The target, a beta-catenin-like protein 1 N-terminal domain-containing protein from flowering plants (Mesangiospermae): MPEAWKYSDRVKAETERMDQLELDDLEMDEEEKYNRKLESGLYTLQLIAVILGHLWCSEHPQMRARIELLLKQQKLTKKDVKDILQEYHDNIGDVDGPEEMERSQAKIQRFISAL

The starting design, a 76-residue minibinder: SLEEAIEKLVKHIERSRGPYAPTPAELRLVIDLVEQLYDYTDDPEKRRQLRAARRILRRRLAAAERAEARRRARRR

Predicted complex (target, then binder):
Amino acid sequence: MPEAWKYSDRVKAETERMDQLELDDLEMDEEEKYNRKLESGLYTLQLIAVILGHLWCSEHPQMRARIELLLKQQKLTKKDVKDILQEYHDNIGDVDGPEEMERSQAKIQRFISAL
Amino acid sequence: SLEEAIEKLVKHIERSRGPYAPTPAELRLVIDLVEQLYDYTDDPEKRRQLRAARRILRRRLAAAERAEARRRARRR
Repeated sequence: MPEAWKYSDRVKAETERMDQLELDDLEMDEEEKYNRKLESGLYTLQLIAVILGHLWCSEHPQMRARIELLLKQQKLTKKDVKDILQEYHDNIGDVDGPEEMERSQAKIQRFISAL
Repeated sequence: SLEEAIEKLVKHIERSRGPYAPTPAELRLVIDLVEQLYDYTDDPEKRRQLRAARRILRRRLAAAERAEARRRARRR
């Protein structure tokens, strides 16, 4: 079993709690479920993943090798980072308008494709 | 932008409290990221900002390590 980020463990635990609540007939709005995940640690993971995407796509020498070493030391994989970025991408809203939403989505997709 | 993402992360960490506050392992990861960025920037203003961020993160790491130690001692 992979040892994901500690934030990931907390997000998983919160997801399991919400799933149990729904089995007990307490319905939750999907937006509320996502917001609870963000508060349990997902937002921190998403910000870290965005930073890693920027660094991975930088043109600085040896940056990719440094990132791979960092992930290995944390027992993480590029797939873990891609999964976080995918969820972020899928939940970007249009609060700042559709053009900014599309720009943000394209940026995150570029990071995912490059990883 | 990368700078915006870093600012958001550090501010979020400063304001995080309670059961969802970052763990020592998470704080070490963020400190490593900040140190990687510091190694790659020449801009004196950005370097100053990264040093300030590192100082904040190191304070939170020490606090998180103390909190973890207290929890372990109580649970025994």

The site was mostly helical, with a hydrophobic center formed by the target's Leu47, Ile48, Ile51, Leu52 and Leu55. Tyr7, Arg10, Tyr43 and Thr44 lined one side, and His60, Met63, Arg66 and Leu70 another. The binder covered this surface with its first two helices and the loop between them. Every structure and effect on binding described here came from computation, not experiment. Each mutant was made from the best design so far, called the template, and compared with it.

The first mutant changed leucine 29 to tyrosine and tyrosine 40 to glutamate, and scored far below the template. On the binder's second helix, Leu29 had rested against the target's Ile48, Leu70 and Gln74, while Tyr40 had met His60, Met63 and Arg66 and hydrogen-bonded to the Pro61 backbone. The mutant could not be placed reliably. Added polarity at either position may have spoiled the packing.

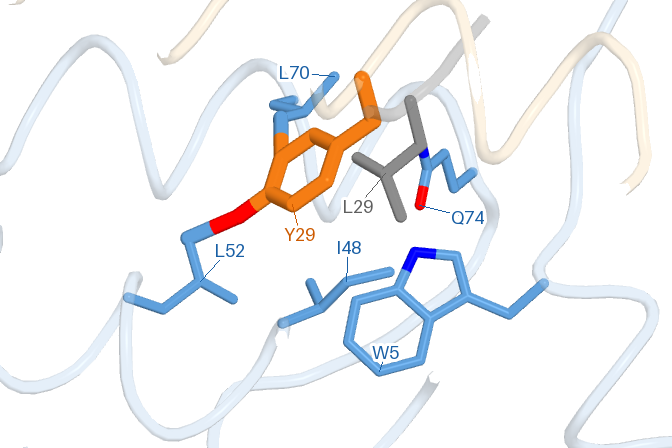
Leucine 29 to tyrosine, with the old side chain gray, the new one orange, and target residues including Ile48, Leu70 and Gln74 blue. Each close-up shows one of several predicted models, with close polar atoms joined by dashes; only those that persist from model to model count as bonds in the text.

Changing leucine 29 to phenylalanine left the score about level. The ring kept leucine's partners and reached the target's Trp5, while binder Asp32 lost contact with Leu70. There was apparently room for an aromatic side chain, but the template kept its leucine.

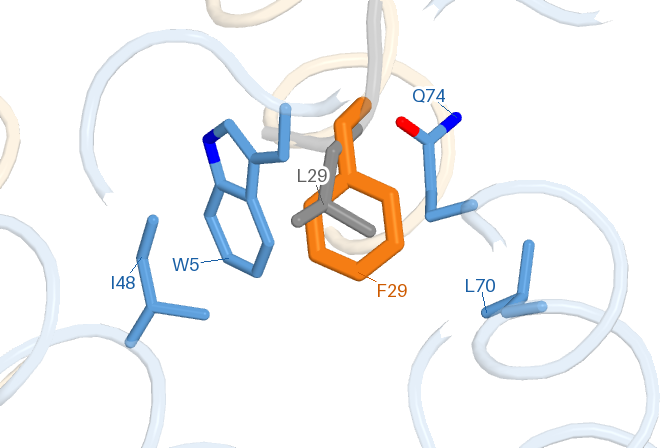
Leucine 29 to phenylalanine, among the target's Trp5, Ile48, Leu70 and Gln74.

With histidine 12 to tyrosine, the binder was less likely to bind, by the model. His12, on the first helix, had touched the target's Tyr43 and Thr44 and hydrogen-bonded to the latter. Tyrosine kept only Tyr43. Binder Leu9 picked up Thr44, but a nonpolar contact probably could not replace the hydrogen bond.

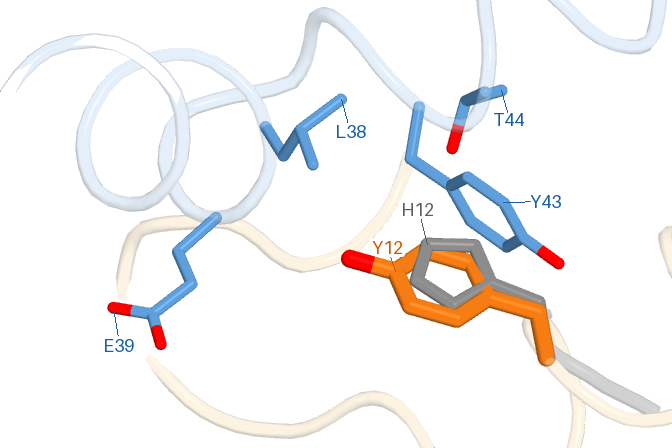
Histidine 12 to tyrosine, beside the target's Tyr43 and Thr44.

Leucine 2 to tryptophan, together with alanine 25 to tryptophan, made little difference. On the first helix, Trp2 kept the target's His54 but lost Ile51. On the second, where alanine had only grazed the target's Gln74, Trp25 hydrogen-bonded to it and spread across Glu3, Ala4, Tyr7 and Leu76. Gains and losses may have canceled, or the new peripheral contacts may have been worth little.

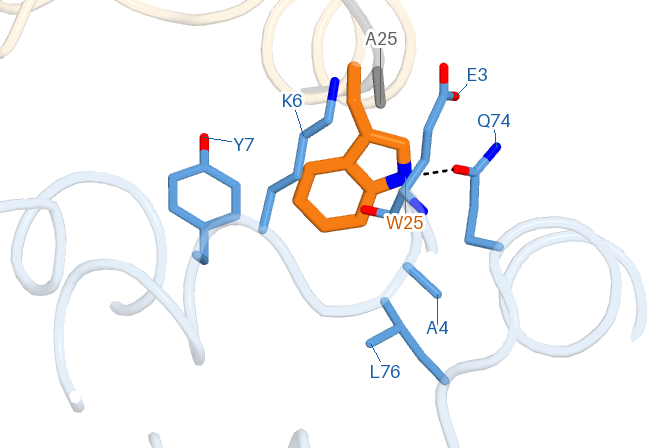
Alanine 25 to tryptophan, with the target's Glu3, Ala4, Tyr7, Gln74 and Leu76.

A mutant combining histidine 12 to glutamine and proline 22 to phenylalanine scored far below the template. No dependable binding arrangement emerged. It had given up both the histidine that bonded to the target's Thr44 and a loop proline that just brushed Arg10, and this pairing could not separate their effects.

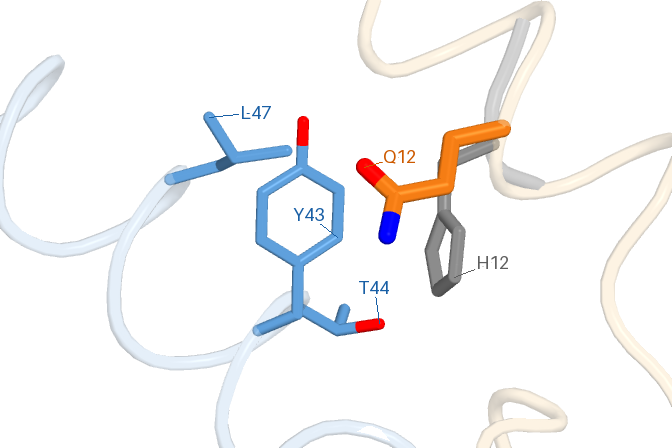
Histidine 12 to glutamine, laid onto the template's pose near the target's Tyr43, Thr44 and Leu47.

Alanine 21 to tyrosine and glutamine 36 to tryptophan together scored on a par with the template. In the binder's loop, Tyr21 hardly reached the target's Arg10, like the alanine before it. On the second helix, Trp36 kept the target's Arg66 and added Leu70, with no evident benefit to the pair.

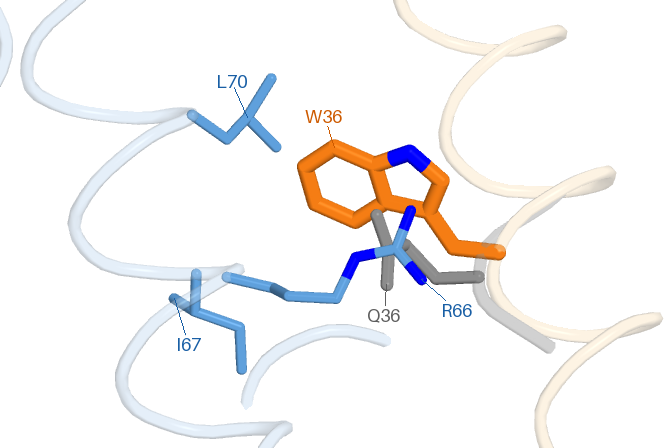
Glutamine 36 to tryptophan, near the target's Arg66, Ile67 and Leu70.

Changing serine 1 to threonine and alanine 5 to leucine made binding much less likely, by the model. Ser1 had only skimmed the target's His54 and Lys107, whereas Ala5 had sat directly against Ile51. The mutant's position on the target was uncertain. Leucine may have been too bulky for that close approach, though it was not tested alone.

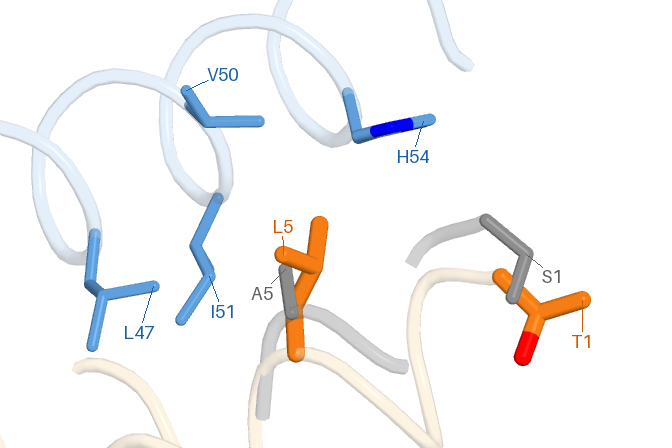
Alanine 5 to leucine and serine 1 to threonine, with the target's Leu47, Val50, Ile51 and His54.

Proline 22 to phenylalanine, now by itself, scored far below the template and gave no trustworthy complex. The proline's faint contact with the target's Arg10 hardly explained this. Proline restricts the backbone, so it may have held the loop in shape. This substitution was also enough to account for the earlier double mutant, leaving the effect of binder Gln12 unknown.

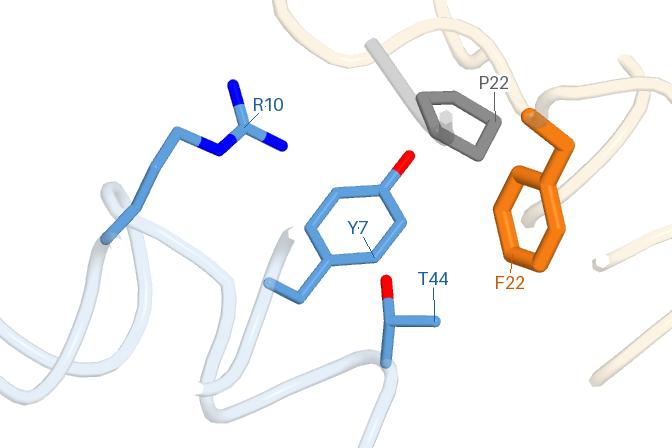
Proline 22 to phenylalanine, near the target's Tyr7, Arg10 and Thr44.

The next mutant, isoleucine 6 to lysine with tyrosine 20 to aspartate, fell far below the template and could not be positioned with confidence. Ile6 had pressed on the target's Ile51, and Tyr20 had lain against Glu39 and Ser40, its backbone hydrogen-bonded to Arg10. A charge in the hydrophobic center, or an acid beside Glu39, could each have been costly.

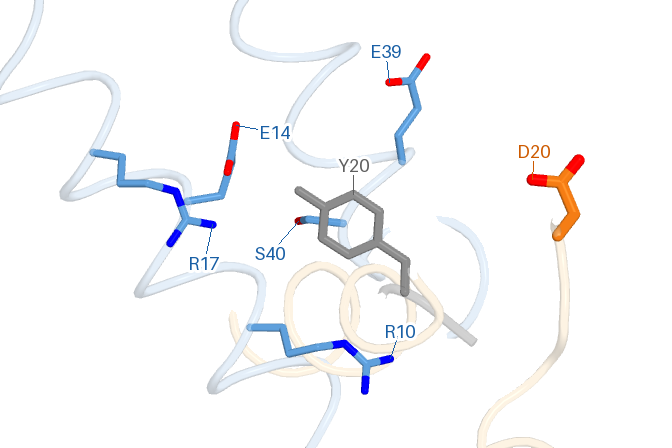
Tyrosine 20 to aspartate, laid onto the template's pose near the target's Arg10, Glu39 and Ser40.

Alanine 25 to tyrosine left the binder far less likely to bind, by the model. Alanine had scarcely met the target's Gln74, and tyrosine's contacts could not be assigned reliably. Size alone was a poor explanation, since tryptophan had been tolerated here in a double mutant, and the cause remained unclear.

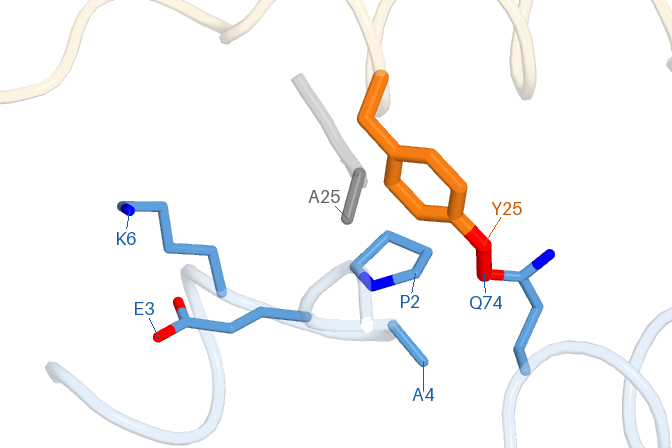
Alanine 25 to tyrosine, near the target's Glu3, Ala4 and Gln74.

Glutamate 3 to aspartate scored above the template. Neither residue made steady contact with the target, although binder His12 now reached Leu47 and binder Thr23 reached Arg10. The effect was presumably indirect, with the shorter acid perhaps adjusting the start of the first helix. This mutant became the template.

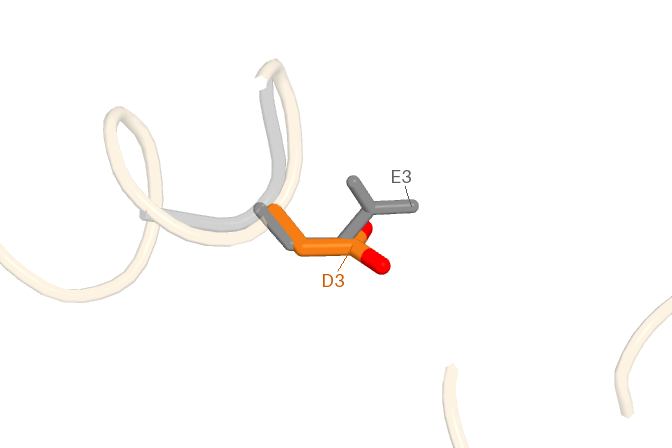
Glutamate 3 to aspartate, with no target residue close enough to draw.

Histidine 12 to methionine, paired with glutamine 36 to aspartate, scored far below the new template, and the modelled complex was unreliable. Methionine could not reproduce histidine's hydrogen bond to the target's Thr44. Aspartate might have attracted the target's Arg66, but it is short and poorly suited to helices. Either substitution could have been responsible.

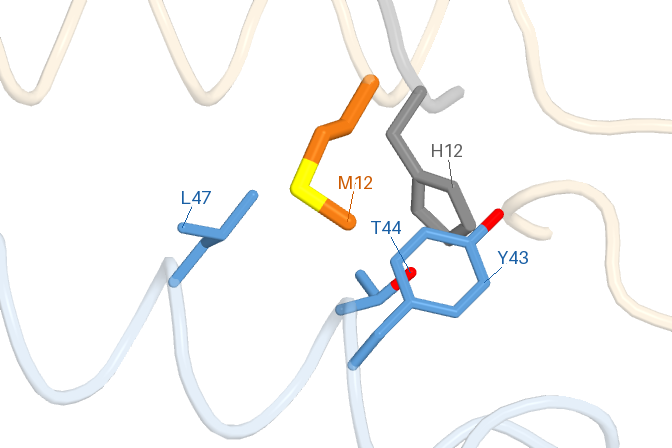
Histidine 12 to methionine, beside the target's Tyr43, Thr44 and Leu47.

Threonine 23 to proline and glutamine 36 to isoleucine made binding more likely, by the model. Where glutamine had met only the target's Arg66, Ile36 also covered Met63 and Leu70. Pro23 kept the contact with Arg10, while binder Tyr20 left Glu39 and Ser40, and binder His12 left Leu47. Better hydrophobic packing, a stiffer loop or both may have helped. Both substitutions joined Asp3 in the template.

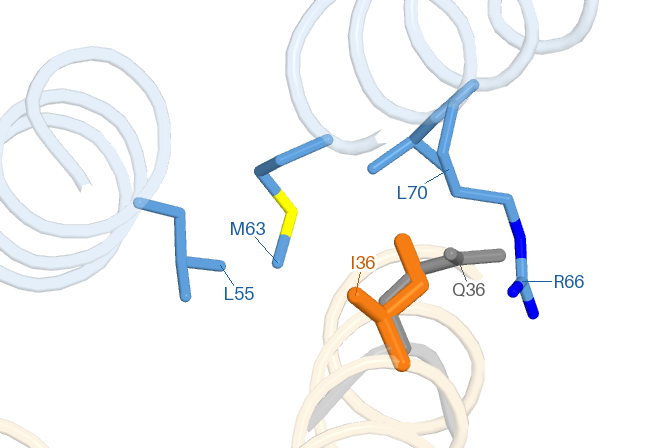
Glutamine 36 to isoleucine, among the target's Leu55, Met63, Arg66 and Leu70.

The score hardly moved with glutamate 26 to methionine and glutamate 68 to aspartate. On the second helix, Met26 gave up a salt bridge to the target's Arg10, kept Tyr7 and added Thr44 and Ile48. The binder's loop also gained backbone hydrogen bonds to Arg10 and Tyr7, possibly offsetting the loss. Position 68, on the third helix, stayed out of the interface.

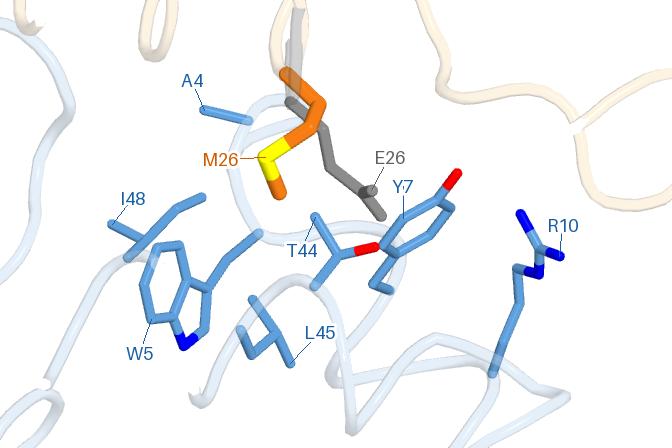
Glutamate 26 to methionine, with the target's Tyr7, Arg10, Thr44 and Ile48.

Threonine 41 to serine roughly matched the template. This loop position had no lasting target contact in either form, and a new contact between binder Leu37 and the target's Ile51 brought no clear gain.

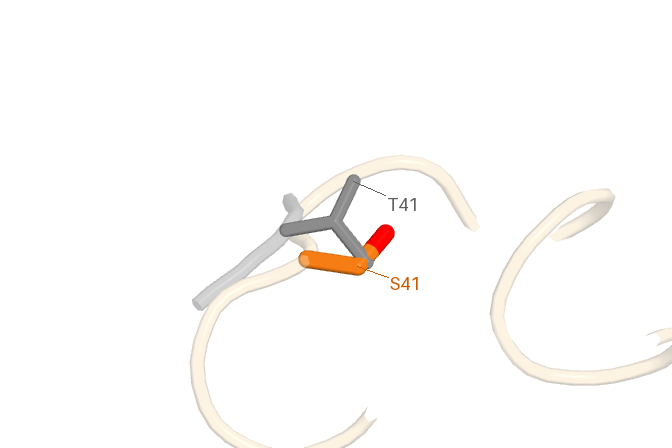
Threonine 41 to serine, with no target residue near enough to show.

After changing glutamate 26 to glutamine, the binder was about as likely to bind, by the model. Glutamine traded the contact with the target's Tyr7 and the Arg10 salt bridge for a hydrogen bond to the Ala4 backbone. Binder Ala25 and Leu29 also gained contact with Ala4. Again the salt bridge appeared replaceable, though the template retained it.

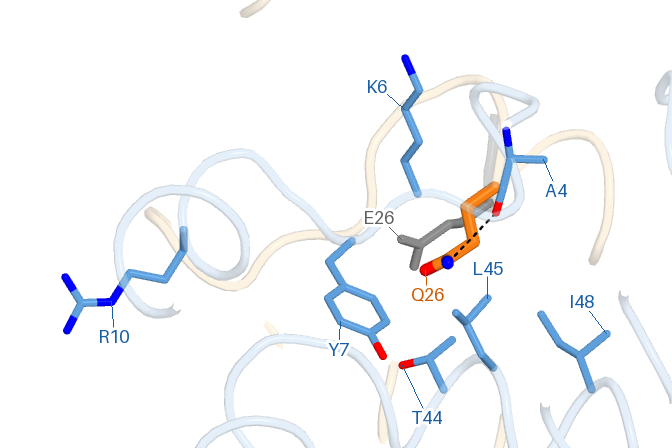
Glutamate 26 to glutamine, near the target's Ala4, Tyr7 and Arg10.

Alanine 25 to arginine with glutamate 26 to proline scored below the template. Arg25 hydrogen-bonded to the target's Ala4 backbone, and Pro26 touched Tyr7 and Thr44 without the salt bridge. The binder shifted, and its Leu2 and Ala5 came off the target's Ile51. Proline may have distorted the second helix, although arginine could also have contributed.

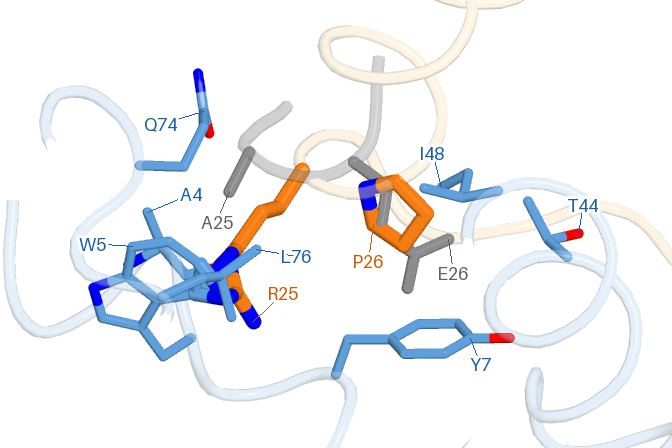
Alanine 25 to arginine and glutamate 26 to proline, with the target's Ala4, Tyr7, Thr44 and Gln74.

The best design therefore carried glutamate 3 to aspartate, threonine 23 to proline and glutamine 36 to isoleucine. It scored far above the starting design, and its interface was predicted with confidence.

Its sequence: SLDEAIEKLVKHIERSRGPYAPPPAELRLVIDLVEILYDYTDDPEKRRQLRAARRILRRRLAAAERAEARRRARRR

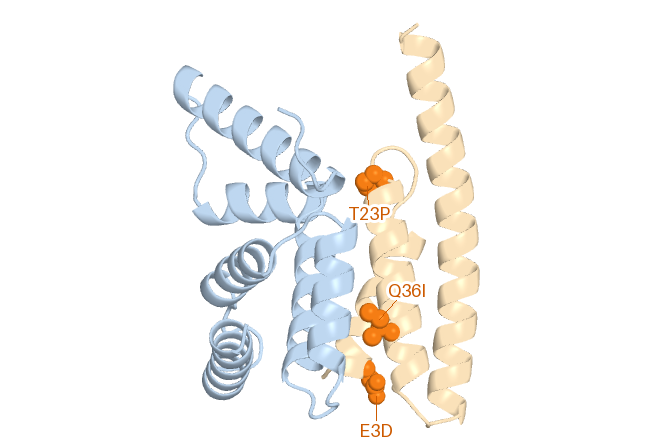
The final complex, with the target pale blue, the binder pale orange and the side chains that differ from the start as orange spheres.

For this target, the predictions favored a close hydrophobic fit, with binder Leu2, Ala5, Ile6, Leu9, Leu29, Val30, Leu33 and Leu37 covering the patch around the target's Ile48 and Ile51. Binder Ile36 and Tyr40 extended that cover to Met63 and its neighbors. At the rim they favored polar partners: binder His12 for the target's Thr44 and, though never varied, Asp32 for Gln74 and Asp39 for Arg66. They also favored aspartate at binder position 3 and proline at 22, with proline at 23 supported only alongside Ile36. Position 26 tolerated glutamine or methionine, and position 29 phenylalanine.

The predictions argued against tyrosine at positions 12 and 25 and phenylalanine at 22. Less certainly, since the evidence came from double mutants, they discouraged bulk at position 5, proline at 26, and new charges at 6, 20, 36 or 40. Extra contacts alone did not reliably improve predicted binding.